How can a small protein cover a sheet of hydrophobic side chains while also satisfying the polar backbone along its edges? That is the problem posed by this site on a NIPSNAP family protein from Actinomycetes.

Target sequence: MFYEIRTEHARPGRGAELAGYMDETVIPLHQELGMHVVGAFTVIGDEDAFVWIRRFEDAADRERVLKAVHGDPRCAGVAETVSDLTAGTESTIRLEPAPAPHSADPPTRRPADPPTRRTPHLTHAVPRTRTEEDTP

Starting 63-residue minibinder: RRYRRYPIAVDKKRLDPRAYALAAIEAAGADLLRDQGLTDPTLTVKVDGKPVTFEFPPDFLDD

Structure prediction before any mutation:
């Protein structure tokens, strides 16, 4: 099982239109055709970016689902509309479960900068010691 | 199921797909943990083949 995190780039100034179309039409149609969509996101400071996360059981599942999407007559018109709203460039980052929790024990500290962690999104549940972030 | 509005904040100096992906993982951390059947609020994943560990608050999955 793995995920794909896709970033779609709307044409300048069309981010809200793209986000609305993704929410109302594109993602529901992908879900109808068997895609597991984990979530979708808009970016503060980049109103023309739209991010969404898809889940696949394996490479064969991915191939089957995408073939169903690309072969559906309704998706051709949807893809044309998306192409009109976007700069025509998307990026995909692959996310895989890692087997590291118990055998390797790599205590060599995490990557230098911890994730920006959703501050201030859940200020009620302070995630941890926040020594280097958020100074309102 | 429709996405909820998940505004993610990224450093304006890092307007790139990797930064967006890391912020998205943090915002959807509870969904990703539950989707993998994990009960520990620690998520270890490979992001384009590189291991990254996300540590969430102990009560993160209770929200």
């Amino acid at each position: 099982m793995f995920y794909e995190i896709r970033t779609e780039h709307a044409r300048p100034g069309r981010g809200a239109e793209l986000a609305g179309y993704m929410d109302e039409t594109v993602i529901p149609l992908h879900q109808e055709l068997g895609m597991h969509v984990v979530g979708a996101f808009t970016v503060i400071g980049d109103e023309d970016a739209f991010v969404w996360i898809r889940r696949f059981e394996d490479a064969a599942d991915r191939e089957r689902v995408l073939k169903a999407v690309h072969g559906d007559p309704r998706c051709a018109g949807v893809a044309e509309t998306v192409s009109d709203l976007t700069a025509g460039t998307e990026s995909t980052i692959r996310l895989e479960p890692a087997p590291a929790p118990h055998s390797a024990d790599p205590p060599t500290r995490r990557p230098a900068d911890p994730p920006t962690r959703r501050t201030p999104h859940l200020t009620h549940a302070v995630p941890r010691t926040r020594t280097e972030e958020d100074t309102p | 199921r429709r996405y909820r509005r998940y505004p993610i904040a990224v450093d304006k100096k890092r307007l790139d797909p990797r930064a967006y992906a890391l912020a998205a993982i943090e915002a959807a951390g509870a969904d990703l943990l539950r989707d993998q059947g994990l009960t520990d609020p620690t998520l270890t994943v490979k992001v384009d083949g590189k291991p990254v560990t996300f540590e969430f608050p102990p009560d993160f999955l209770d929200d």

The binder's first strand pairs with target T42 and I44, its second with target E96 and A98, and its helix lies across target I5, F41 and L95. Residues belong to the binder unless labelled as the target's. All structures and outcomes here are computed predictions, untested by experiment.

## Trial 1

Does V10->A + R18->F + T53->F give the target a stronger partner than the starting design?

Prediction: No, a roughly equivalent one. On the third strand, F53 reaches target R110, where threonine had no lasting contact, but D48 loses a hydrogen bond to target R94. Positions 10 and 18 contribute little contact either way. The starting design stays.

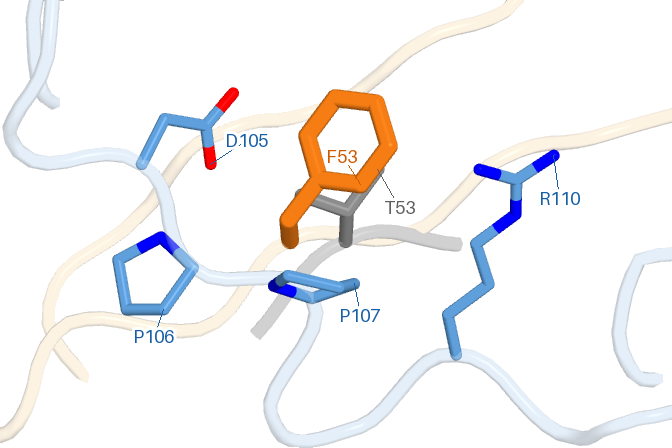
T53->F, with the old side chain gray, the new one orange, and target P107, R110 and their neighbours blue. Dashes in these pictures mark polar contacts in a single prediction; the discussion ignores those that don't recur across predictions.

## Trial 2

Is P7->R + D48->N bad news for binding?

Prediction: No, it is good news, and both substitutions are kept. On the first strand, arginine retains proline's contact with target I44 and adds a hydrogen bond to target T42 and a salt bridge to target E47. These plausibly outweigh the nearby positive charge of target R128. Loop residue N48 holds target I93 and R94 as aspartate did.

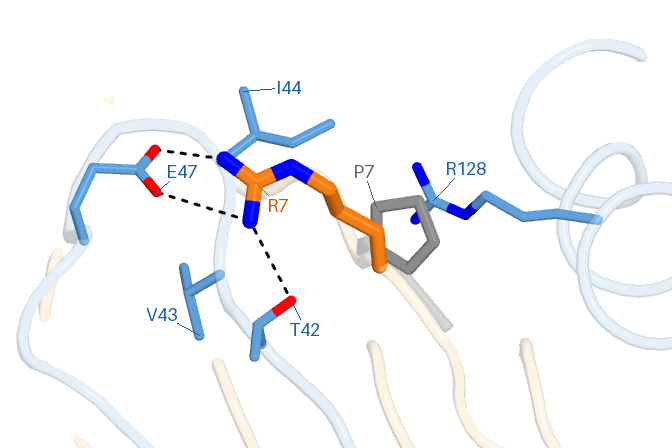
P7->R beside target T42, I44, E47 and R128.

## Trial 3

What does R1->Y + V10->R + F56->V do to affinity, relative to the best design so far?

Prediction: It reduces it sharply. All three lie in loops. Position 1 still grazes target Q31, R10 gains packing against target V43 and G45, and position 56 stays off the interface. V45 loses target E96, but the contacts hardly explain so large a drop.

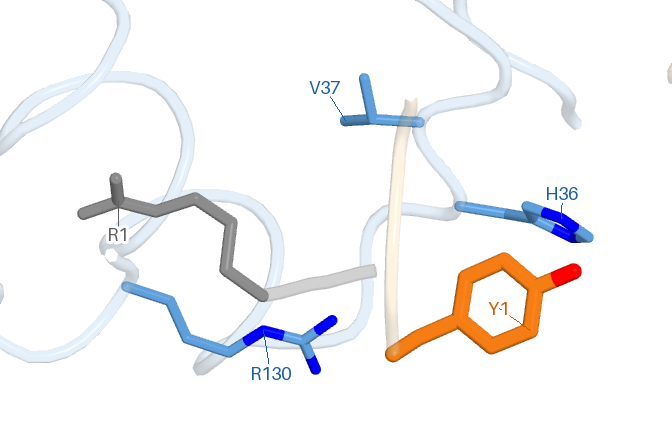
R1->Y near target H36, V37 and R130, with the old binder superimposed on the new pose.

## Trial 4

Does A21->N + I25->V leave binding intact?

Prediction: No, it impairs binding severely. In the helix, A21 fits against target I5 and I93, whereas asparagine keeps only the latter. The smaller V25 still meets target I5 and L95, but A28 loses target F41. A polar amide and a shortened side chain probably fit this hydrophobic surface less well.

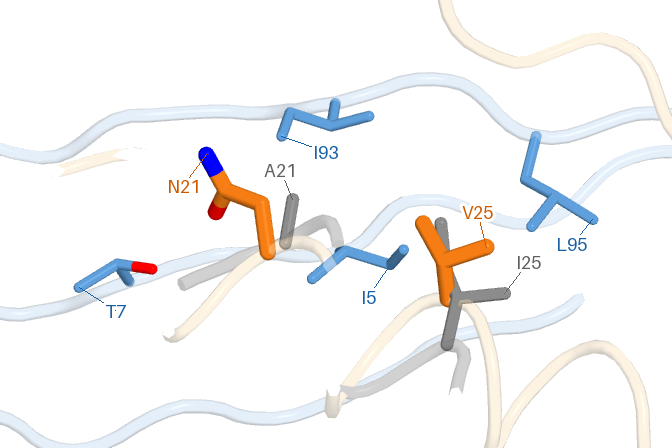
A21->N + I25->V against target I5, T7, I93 and L95.

## Trial 5

Does Y6->H + I8->V + Y20->M + E55->P make a stronger partner than the best design so far?

Prediction: No, a far weaker one. Helix residue Y20 touches target T7, V43, A49 and V51 and hydrogen-bonds to target D46. Methionine, lacking both ring and hydroxyl, keeps only target V43 and A49, a likely cost. H6 and V8 preserve the strand pairing, and position 55 has little contact to lose.

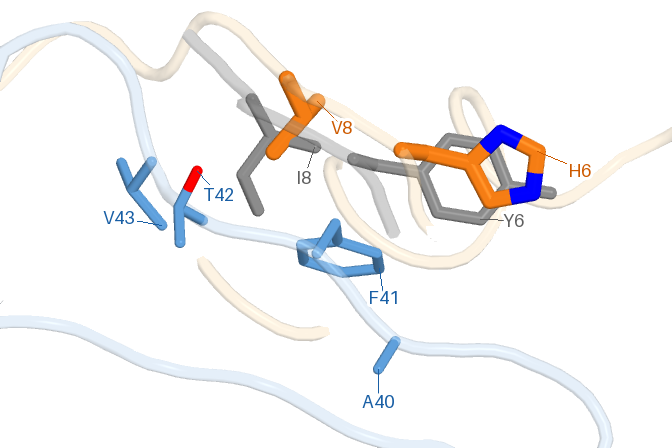
Y6->H + I8->V along target A40 to V43, with the old binder superimposed on the new pose.

## Trial 6

Is Y6->W + Y20->H + E26->I + F60->A bad news for binding?

Prediction: Yes, very bad news. No reliable bound arrangement emerges, so the new contacts are unknown. Replacing Y6, which rests on target F41, and Y20, which bonds to target D46, may disturb strand and helix together.

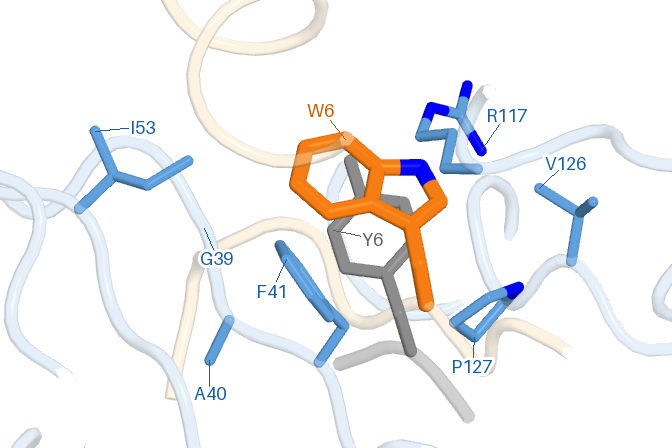
Y6->W with target G39, A40, F41 and I53.

## Trial 7

What does E55->Q + F60->W do to affinity?

Prediction: It leaves it about the same. Q55 turns a glancing contact with target R109 into a backbone hydrogen bond, while loop position 60 trades target V126 for target P115. These partners lie in the target's proline-rich tail, whose probable flexibility may make such contacts worth little. Neither substitution is kept.

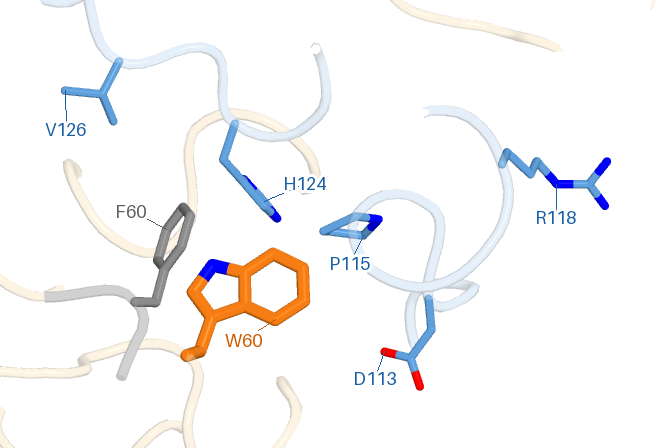
F60->W near target P115, R118 and V126.

## Trial 8

Does R5->V + K46->R leave binding intact?

Prediction: Yes, essentially untouched. On the first strand, position 5 exchanges a salt bridge with target D23 for packing against target A40. On the second, position 46 bonds to target E96 through its backbone, which either residue can supply. The best design so far stands.

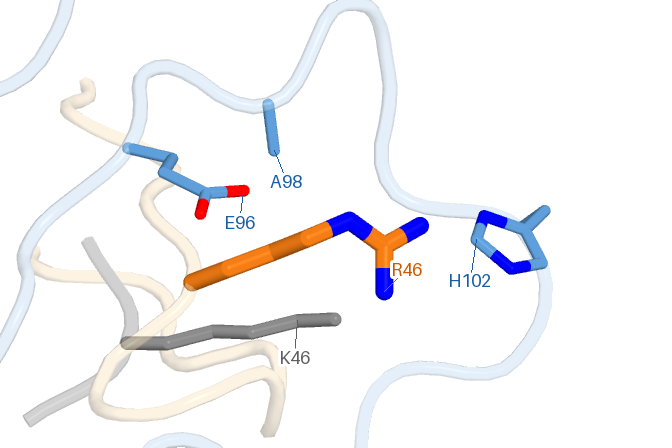
K46->R beside target E96, A98 and H102.

## Trial 9

Does R1->A + A27->F give the target a stronger partner?

Prediction: No, a weaker one. Position 1 remains marginal. In the helix, A27 brushes target F41, whereas phenylalanine meets target L122 in the tail. Binder Y3 also loses target Q31, so the larger ring may displace the binder.

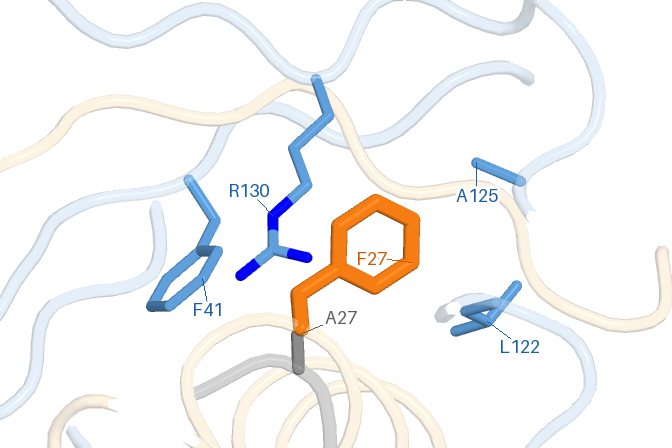
A27->F among target F41, L122 and A125.

## Trial 10

Is R4->Q + A24->I bad news for binding?

Prediction: Yes, by a wide margin. Strand position 4 loses its backbone hydrogen bond to target A40. Helix position 24 keeps target F41 and adds target V51, but P17 loses target S91 and Y20 loses packing against target T7 and D46. The branched side chain may wedge the helix away from the sheet.

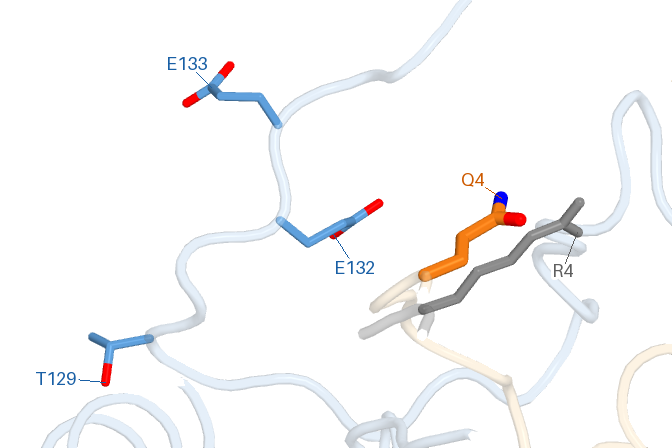
R4->Q with target T129, E132 and E133.

## Trial 11

What does L22->I + Q36->M + D40->E + T44->P do to affinity?

Prediction: It raises it, and all four are carried forward. In the helix, M36 keeps glutamine's contacts with target M1 and P97 and adds target Y3, suggesting that this patch suits a nonpolar side chain. P44 preserves the backbone bond to target A98, as proline's carbonyl can still accept one. Positions 22 and 40 stay off the interface, while L32 gains target L95. No single substitution can be credited.

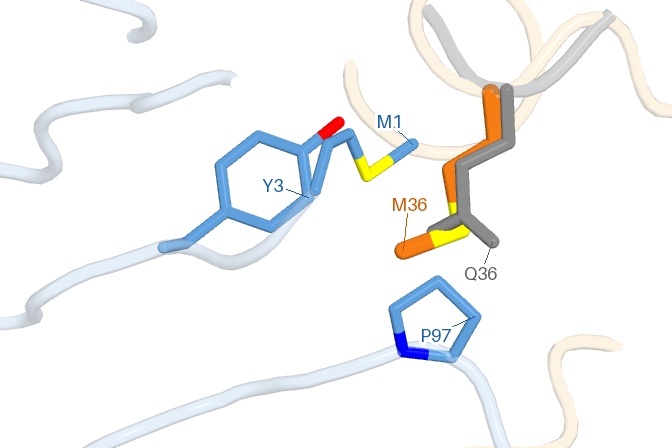
Q36->M among target M1, Y3 and P97, with the old binder superimposed on the new pose.

## Trial 12

Does R4->E + A9->I leave binding intact?

Prediction: No, it impairs binding. E4 keeps the backbone bond to target A40, and loop residue I9 meets target I44 more fully than alanine did. The charge reversal may matter, but the contacts leave the loss unexplained.

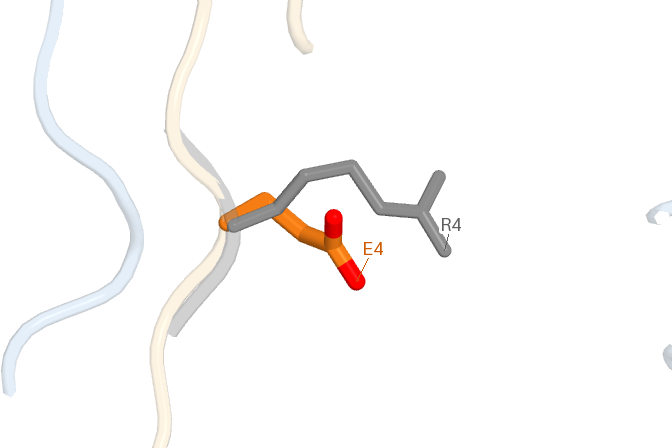
R4->E, with the old binder superimposed on the new pose and no target residue near enough to draw.

## Trial 13

Does P17->S + Y20->R + K46->D + D59->N make a stronger partner than the best design so far?

Prediction: No, a much weaker one, with no dependable placement on the target. Arginine would bring a charge to Y20's largely nonpolar site around target V43 and V51, and D46 would face the like-charged target E96. Either could hurt, as could removing P17 from beside target S91.

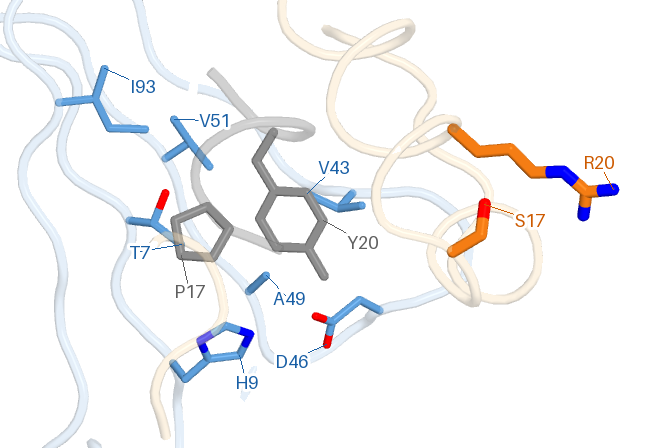
P17->S + Y20->R near target T7, V43, D46 and V51, with the variant superimposed on the earlier pose.

## Trial 14

Is F54->V + E55->R bad news for binding?

Prediction: Yes, very bad news. Neither third-strand position holds the target beforehand, and afterwards R55 only skims target P107 and R110. The contacts offer no clear cause, though F54 may support the binder's own fold.

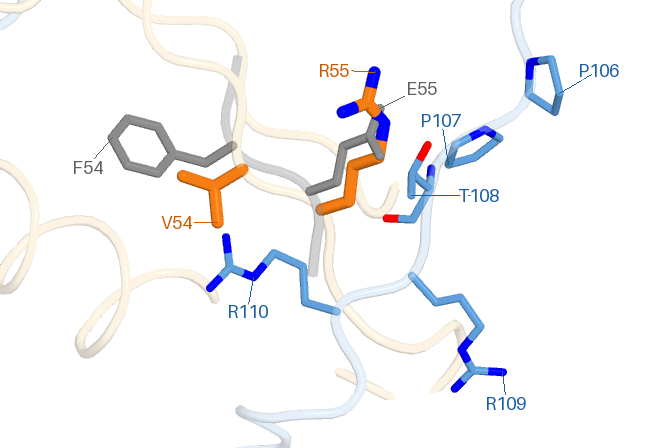
F54->V + E55->R near target P106 to R110, with the old binder superimposed on the new pose.

## Trial 15

What does R7->A + A23->W do to affinity?

Prediction: It reduces it. A7 still touches target I44 but gives up arginine's hydrogen bond to target T42. This fits trial 2, although W23, off the interface like the alanine it replaces, could act indirectly through the helix.

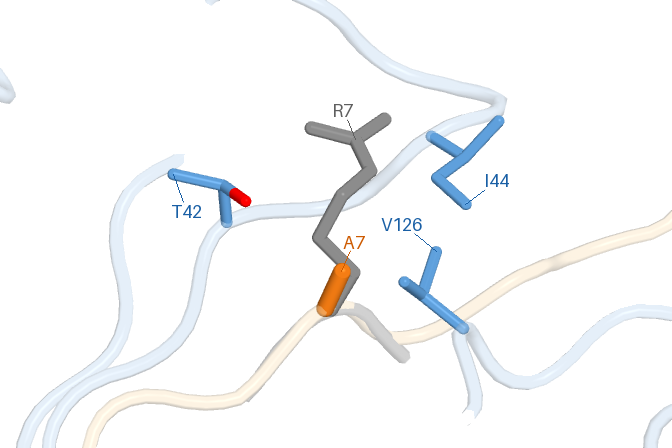
R7->A beside target T42 and I44, with the old binder superimposed on the new pose.

## Trial 16

Does R18->S + K50->R + F60->V leave binding intact?

Prediction: Yes, and it improves it, so all three are kept. Helix position 18 still only brushes target I93, and positions 50 and 60 make no lasting contact before or after. The binder shifts and P17 gains target T7, which may help, but the cause is unclear.

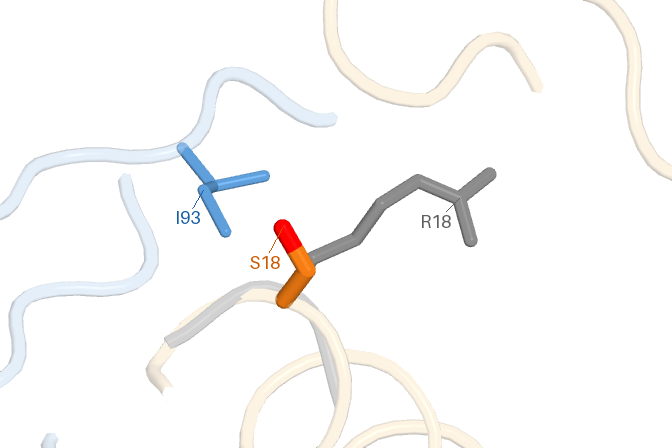
R18->S beside target I93, with the old binder superimposed on the new pose.

## What this target wants

The best design overall combines trials 2, 11 and 16 and is predicted to bind far better than the start.

Final sequence: RRYRRYRIAVDKKRLDPSAYAIAAIEAAGADLLRDMGLTEPTLPVKVNGRPVTFEFPPDVLDD

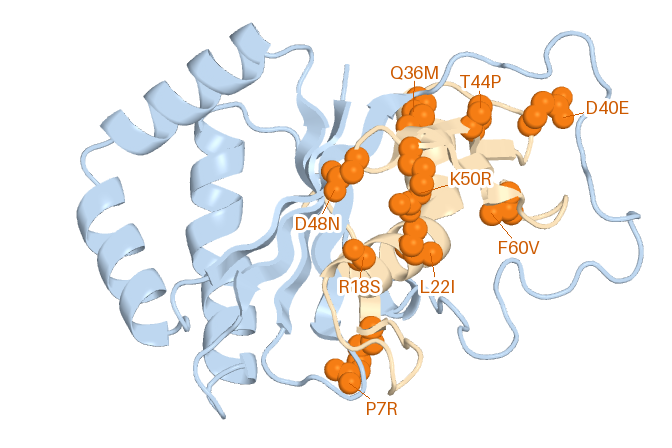
The final complex, with the target pale blue, the binder pale orange and the changed side chains as orange spheres.

The predictions favor backbone pairing along both sheet edges: binder positions 4, 6 and 8 with target A40, T42 and I44, and binder positions 44, 46 and 48 with target A98, E96 and R94. Y6 and I8 cover target F41, while arginine at 7 adds a hydrogen bond.

Between the edges, they favor a closely fitting helix, with tyrosine at 20, small alanines at 21, 24 and 28, larger nonpolar side chains at 25, 32 and 36, and D35 paired with target R55. Because the substitutions come in groups, these individual preferences remain inferences. The predictions argue against replacing Y20, putting bulk or polarity at the helix's packed alanines, trimming F54 or F56, or relying on contacts with the target's tail.